A binder for this site on the DUF2442 domain-containing protein from Piscirickettsiaceae must satisfy two kinds of chemistry. A helical stretch presents nonpolar side chains that need shielding from water, while a neighboring loop and strand present acidic and backbone groups that need polar partners.

Target sequence: MWHFNEIVQADYRGDYRFYIAYDDGIAGQVDLNYYLEKGRVFEPLKDKAFFAQAKVECGTLIWPNEADIAPETLYEKVVAQMQKVAEPVFGYKV

Starting nanobody: QVQLVESGGGLVQAEGSLRLSCLVSGDTSRVLMVGWYRQAPGKQREFVARIQYNGDILYADSVRGRFTISKDNSKKTLYLQMGSLQPEDTAVYYCRLLSLTTYWGQGTQVTVSS

Here is the predicted structure of the unmutated complex.
């Protein structure tokens, strides 16, 4: 069973979006606008230049001011975004 | 539910080729990703290749250029064409399907002799 949800790649995609890839091959674009209002440590993220400075460190997404997002929580958001826009891999018509 | 059955494994000499198949049965209406993973003796299971919704394909660096993942929607079958095989590719290969949950096949053994 696969138990690791480690981020292996994060690419800034403009505004408050990142492309996030995990070590199990799951990857997708996620909008992180939700976090801009979630506390004082996230206030600097409102500046897009600062927001874009996030890096992958030890499987997590972290900003220069030590703000981070738990990789498991971000995984759920990536999968949820996929579910909202996904066409099934083996297509069908309702 | 969903069931996955891998086939096509076997013994092959280095530089040889094999094609793996994964037959998917059951409800595939909400499948987000299908992929191949492998586990060599004494190692953890590792990612090989996957197809996501929208058709995006990703390969592990160790197999890019040598392996090709594909699917046949009408047959609900996932394929892995493996070329230029090396002894380091020896492993049990597993098919994975992600929907609301993750499903795994039982695996098929690939052994590459020098």
């Amino acid at each position: 069973m696969w138990h690791f949800n480690e981020i292996v790649q994060a690419d800034y995609r403009g505004d408050y979006r990142f492309y996030i890839a995990y070590d199990d091959g799951i990857a997708g674009q996620v909008d992180l606008n939700y976090y801009l209002e979630k506390g004082r440590v996230f206030e600097p993220l409102k500046d897009k230049a600062f927001f874009a400075q996030a890096k992958v460190e030890c499987g997590t997404l972290i900003w220069p001011n030590e703000a981070d997002i738990a990789p498991e929580t971000l995984y759920e958001k990536v999968v949820a975004q996929m579910q909202k826009v996904a066409e099934p891999v083996f297509g069908y018509k309702v | 539910q969903v069931q996955l059955v891998e086939s096509g494994g076997g013994l092959v000499q280095a530089e040889g080729s094999l094609r793996l198949s994964c037959l998917v049965s059951g409800d595939t209406s909400r499948v987000l990703m299908v992929g191949w993973y492998r586990q060599a003796p004494g190692k953890q299971r590792e990612f090989v290749a996957r197809i996501q919704y929208n058709g995006d394909i990703l390969y592990a660096d160790s197999v890019r250029g040598r392996f090709t993942i594909s699917k046949d929607n009408s047959k609900k079958t996932l394929y892995l064409q493996m070329g230029s095989l090396q002894p380091e590719d020896t492993a049990v290969y597993y098919c994975r399907l992600l929907s609301l949950t993750t499903y795994w096949g039982q695996g098929t053994q690939v052994t590459v002799s020098s």

Residues are numbered sequentially along each chain. Initially, the binder's CDR1 and CDR2 loops meet target Met82, Gln83, Ala86, Val89 and Phe90, while CDR2, CDR3 and framework residues cover target Asp24 to Ala27. All structures and outcomes here are computed predictions, untested by experiment. A script chooses the replacements, always making them in the binder.

## Design 1: positions 31 and 34

The binder carrying Val31 to Thr and Val34 to Phe is predicted to underperform the starting design. Originally, Val31 lies against target Val89, their backbones hydrogen bonded, and Val34 meets target Phe90. The variant cannot be placed reliably; added polarity or bulk could be responsible.

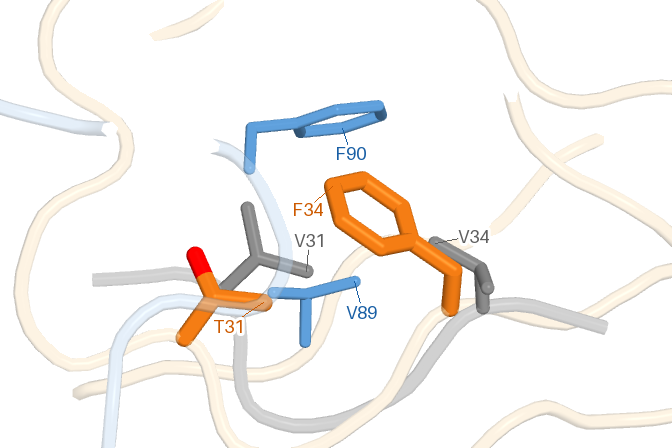
Val31 to Thr and Val34 to Phe, with old side chains gray, new ones orange, and target Val89 and Phe90 blue. Throughout, dashed lines are the polar contacts of just the one model drawn; the text follows the consensus of the predictions, so the two can differ.

## Design 2: positions 28 and 99

With Thr28 to Asn and Ser99 to Tyr, the binder is expected to bind much less tightly. Thr28 rests on target Phe90, and Ser99 grazes target Gln83. No dependable complex emerges, perhaps because asparagine lacks threonine's methyl group or tyrosine needs too much room.

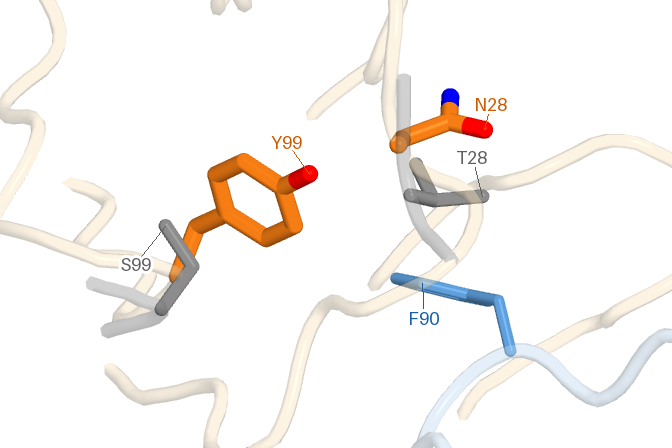
Thr28 to Asn and Ser99 to Tyr, overlaid on the earlier pose with target Phe90.

## Design 3: positions 50 and 53

Combining Arg50 to Phe with Tyr53 to Met greatly reduces predicted affinity. Arg50 donates a hydrogen bond to the backbone of target Gly25, which a phenylalanine side chain cannot do. Tyr53 covers target Met82 and Ala86, but the new pose is too uncertain to show whether methionine does.

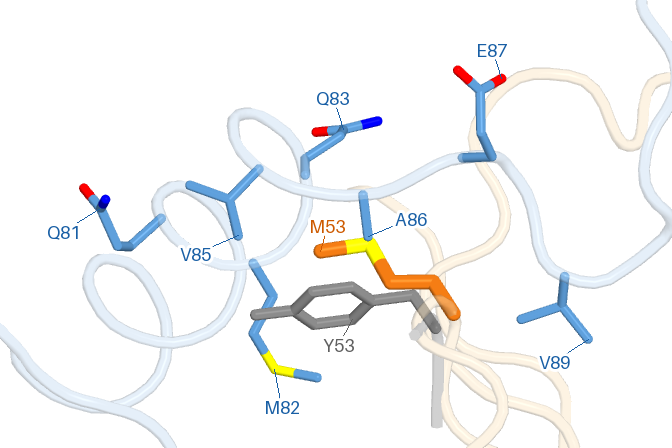
Tyr53 to Met near target Met82 and Ala86.

## Design 4: positions 98 and 100

The binder carrying Leu98 to Pro and Leu100 to Val is predicted to fall short of the starting design. Leu98 contacts target Ile26, while Leu100 only brushes target Gln83. The new arrangement is unresolved, but proline may shorten the reach toward Ile26 or distort CDR3.

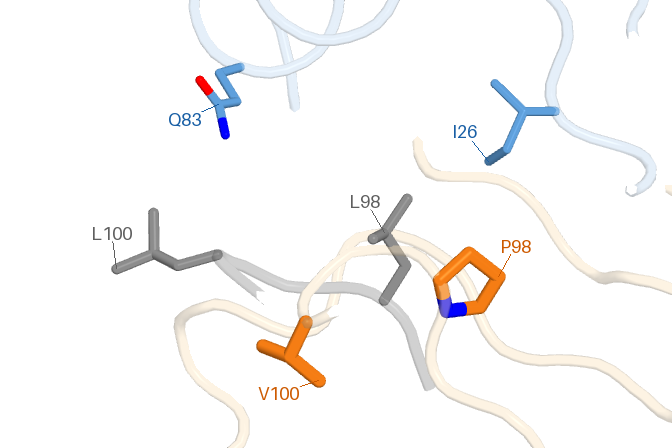
Leu98 to Pro and Leu100 to Val, overlaid on the earlier pose with target Ile26 and Gln83.

## Design 5: positions 33 and 53

With Met33 to Trp and Tyr53 to Gln, much weaker binding is expected. Met33 lies against target Ile26, and Tyr53 against the target helix. Tryptophan may crowd the first site and glutamine may be too polar for the second, though no reliable pose confirms either.

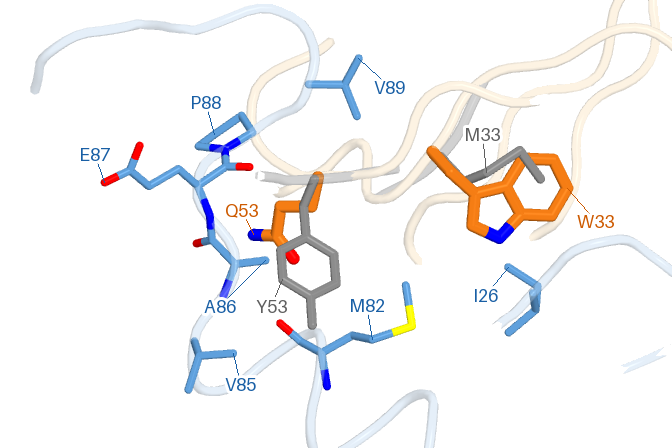
Met33 to Trp and Tyr53 to Gln, overlaid on the earlier pose with target Ile26, Met82 and Ala86.

## Design 6: positions 53 and 100

Combining Tyr53 to Phe with Leu100 to Pro enhances predicted affinity. Phe53 keeps the contacts with target Met82 and Ala86, suggesting that the hydroxyl is dispensable. Pro100 settles against target Gln83, which leucine scarcely reached, and may stiffen CDR3. Either could explain the gain, and both are carried forward in the best design so far.

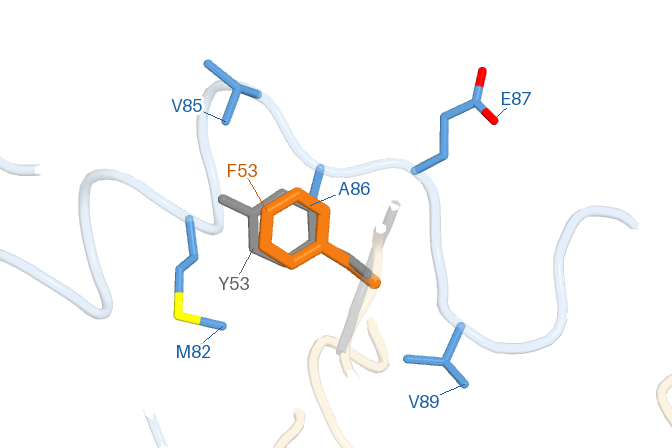
Tyr53 to Phe beside target Met82, Val85 and Ala86.

## Design 7: positions 58 and 96

The binder carrying Leu58 to Ala and Arg96 to Thr is predicted to fall far below the best design so far. Leu58 merely skims target Gly25, but Arg96 forms a salt bridge with target Asp24 and a hydrogen bond with target Tyr75. Short, neutral threonine cannot supply that charge, which may explain why no convincing complex appears.

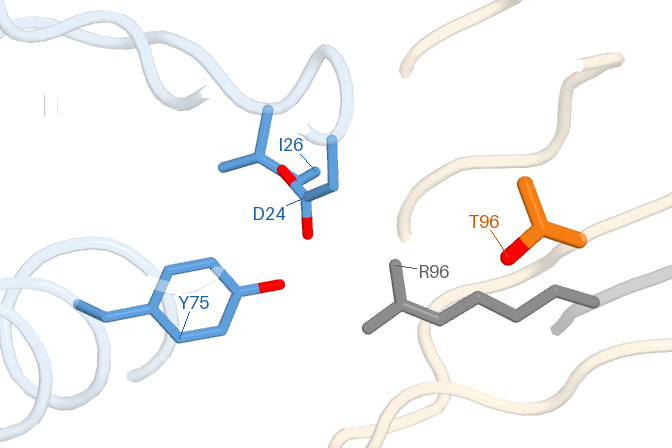
Arg96 to Thr near target Asp24, Ile26 and Tyr75.

## Design 8: positions 30 and 32

With Arg30 to Val and Leu32 to Gln, the binder is expected to bind far less tightly. Arg30 has marginal contact with target Gln83 and Pro88, whereas Leu32 sits against target Met82 and Gln83. The variant's placement is uncertain, but burying a polar amide beside methionine could be costly.

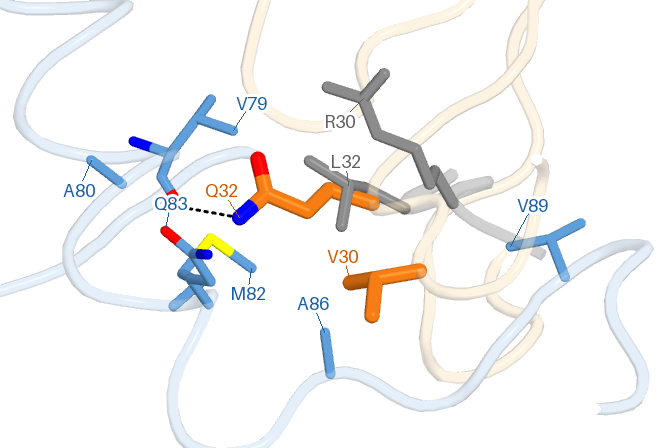
Arg30 to Val and Leu32 to Gln near target Met82 and Gln83.

## Design 9: positions 53 and 96

Pairing Phe53 to Arg with Arg96 to Lys sharply lowers computed affinity. No trustworthy pose remains. Arginine brings charge where a ring covered nonpolar target Met82 and Ala86. Lysine stays positive but lacks the branched guanidinium group that engaged target Asp24 and Tyr75, so either replacement could hurt.

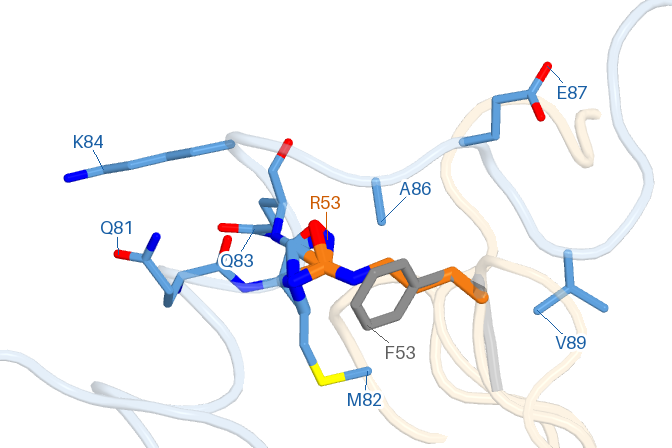
Phe53 to Arg near target Met82 and Ala86.

## Design 10: positions 28 and 52

The binder carrying Thr28 to Met and Gln52 to Trp is predicted to trail the best design so far by a wide margin. Thr28 contacts target Phe90, and Gln52 hydrogen bonds to the backbone of target Ala27. The new contacts are unclear, although a bulky indole may fit poorly against that strand.

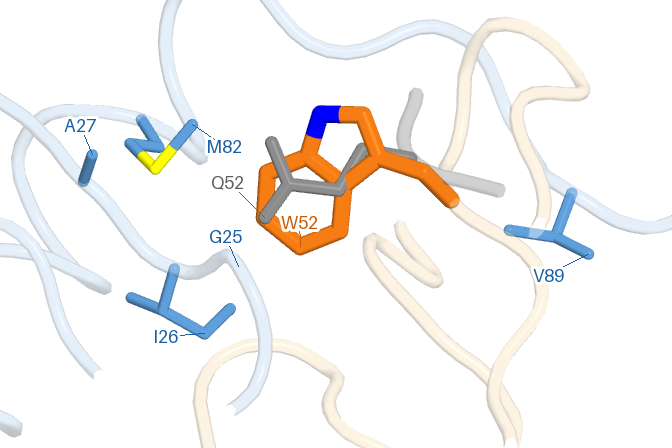
Gln52 to Trp near target Ile26, Ala27 and Met82.

## Design 11: positions 30 and 32

With Arg30 to Phe and Leu32 to Pro, binding is expected to weaken greatly. The model finds no firm placement. Arg30 is peripheral, but proline removes both leucine's reach toward target Met82 and Gln83 and a backbone NH, possibly reshaping CDR1.

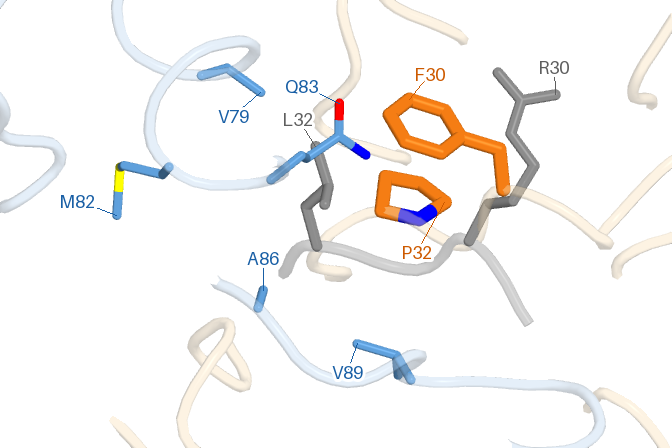
Arg30 to Phe and Leu32 to Pro near target Met82 and Gln83.

## Design 12: positions 30 and 32

Combining Arg30 to Gly with Leu32 to Lys strongly reduces predicted affinity. The pose is again undetermined. Glycine may loosen the loop, while lysine introduces a charge where leucine shielded target Met82.

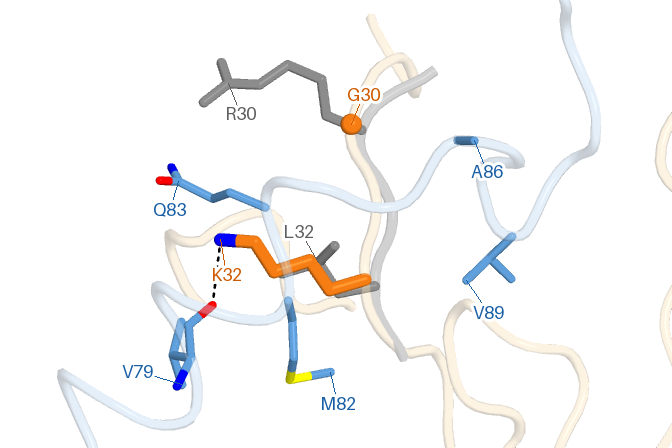
Arg30 to Gly and Leu32 to Lys near target Val79, Met82 and Gln83.

## Design 13: positions 32 and 51

The binder carrying Leu32 to Phe and Ile51 to Leu is predicted to perform far below the best design so far. It has no reliable pose. Ile51 hardly reaches target Val89, so a rigid ring fitting poorly against target Met82 and Gln83 is a plausible cause, although Leu51 could disturb the nanobody's own packing.

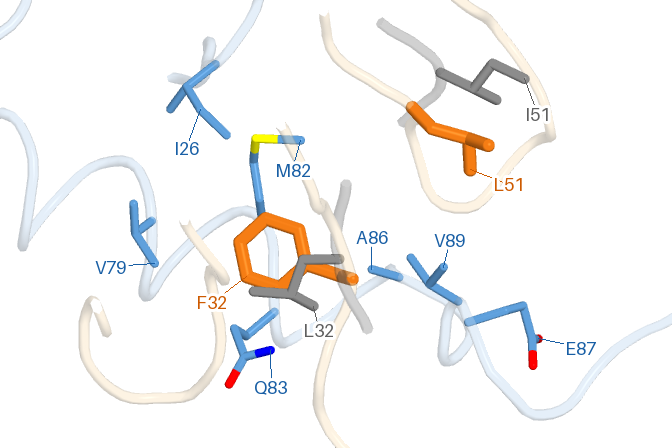
Leu32 to Phe and Ile51 to Leu with target Met82, Gln83 and Val89.

## Design 14: positions 28 and 98

With Thr28 to Trp and Leu98 to Phe, the binder is expected to bind much more tightly. Phe98 keeps leucine's contact with target Ile26 and adds target Val79, so the larger nonpolar side chain spans strand and helix. Thr28 touched target Phe90, but Trp28 has no persistent target contact.

The binder also shifts. Its Arg30 gains a salt bridge with target Glu87, and both Arg30 and Leu32 meet target Phe90. In exchange, binder Val24 leaves Phe90, and binder Val31 loses its packing and backbone hydrogen bond with target Val89. Neither replacement can be credited alone, and both are carried forward in the new best design so far.

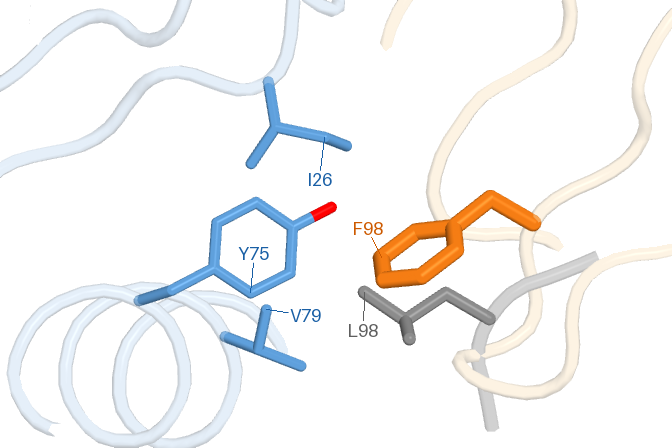
Leu98 to Phe beside target Ile26, Tyr75 and Val79.

## Design 15: positions 31 and 52

Pairing Val31 to Leu with Gln52 to Phe greatly lowers modelled affinity. Val31 now only grazes target Phe90, while Gln52 still bonds to the backbone of target Ala27. Phenylalanine's ring cannot make that hydrogen bond, a possible reason why the variant lacks a settled pose.

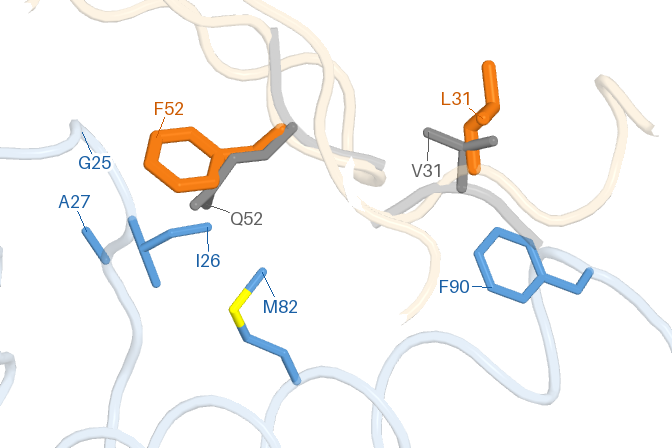
Val31 to Leu and Gln52 to Phe, overlaid on the earlier pose with target Ala27 and Phe90.

## Design 16: positions 30 and 58

The binder carrying Arg30 to His and Leu58 to Val is predicted to lag far behind the best design so far. Leu58 remains marginal at target Gly25, but Arg30 now engages target Glu87 and Phe90. Shorter, mostly neutral histidine is unlikely to preserve the salt bridge, though the new geometry is uncertain.

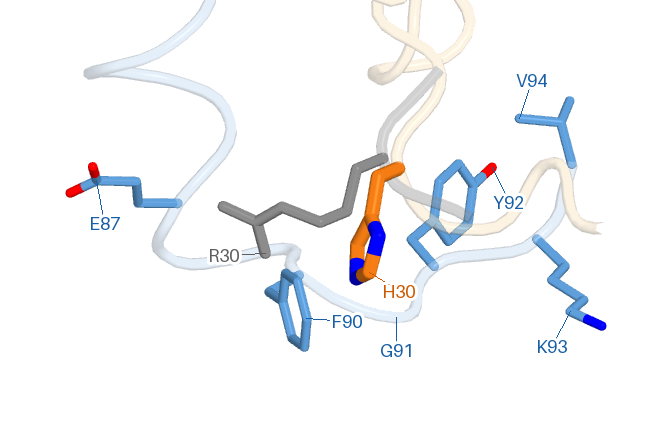
Arg30 to His near target Glu87 and Phe90.

## Design 17: positions 30 and 53

With Arg30 to Lys and Phe53 to Met, the binder is expected to bind less tightly. In a shifted pose, Lys30 lies against target Pro88 and Tyr92 instead of Glu87 and Phe90, suggesting that charge alone does not secure the salt bridge. Met53 keeps target Met82 and Val85 but loses the ring's contacts with Ala86 and Phe90. Binder Gln52 gains contact with Met82, while binder Leu32 also leaves Phe90.

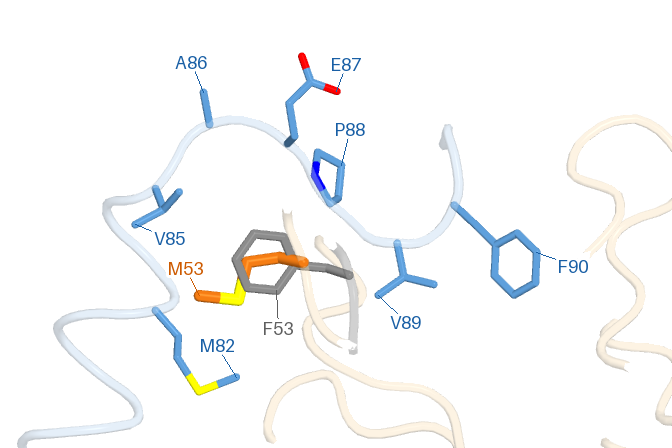
Phe53 to Met beside target Met82, Val85, Ala86 and Phe90.

## Design 18: positions 52 and 53

Combining Gln52 to Phe with Phe53 to Tyr sharply reduces predicted affinity. Phe52 trades the backbone hydrogen bond for packing against target Ile26, Ala27 and Met82. Tyr53 keeps the helix contacts except target Phe90. As the binder moves, its Trp28 and Lys71 reach Phe90, but its Arg30 and Leu32 leave that ring, and the salt bridge to target Glu87 breaks. The new packing apparently cannot repay these losses.

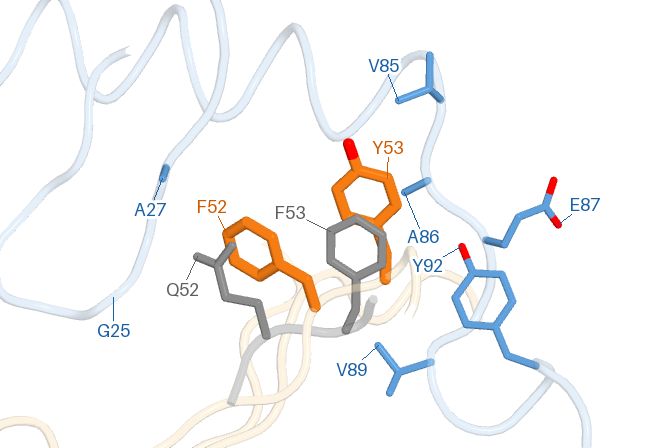
Gln52 to Phe and Phe53 to Tyr with target Ala27, Val85 and Ala86.

## What the target wants from a binder

Design 14 is the best overall, carrying Thr28 to Trp, Tyr53 to Phe, Leu98 to Phe and Leu100 to Pro. It is predicted to bind far better than the start, with moderate confidence in its interface.

Final sequence: QVQLVESGGGLVQAEGSLRLSCLVSGDWSRVLMVGWYRQAPGKQREFVARIQFNGDILYADSVRGRFTISKDNSKKTLYLQMGSLQPEDTAVYYCRLFSPTTYWGQGTQVTVSS

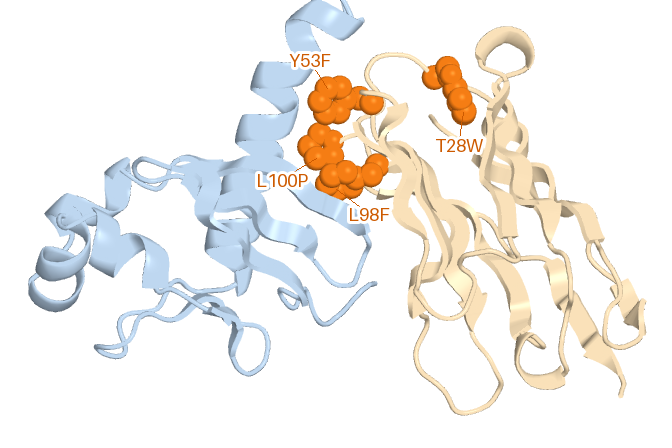
The final complex, with the target pale blue, the binder pale orange and the replaced side chains as orange spheres.

The predictions favor nonpolar binder side chains along the target helix: Leu32 and Phe53 against Met82 and Phe90, Phe98 between Ile26 and Val79, and Pro100 against Val79 and Gln83. Binder Trp28 accompanies the large gain, but its own contacts do not explain it.

They also favor keeping the polar anchors: binder Arg96 and Arg30 paired with target Asp24 and Glu87, and binder Tyr37, Arg50 and Gln52 bonded to the target backbone at Asp24, Gly25 and Ala27. Binder Met33 covers target Ile26, and the unaltered framework covers target Trp2.

Designs score poorly when they put aromatic rings at binder positions 50 or 52, replace Arg30, Leu32 or Arg96, or make position 53 polar or flexible. Because every replacement is tested with a partner, these preferences remain inferences from pairs.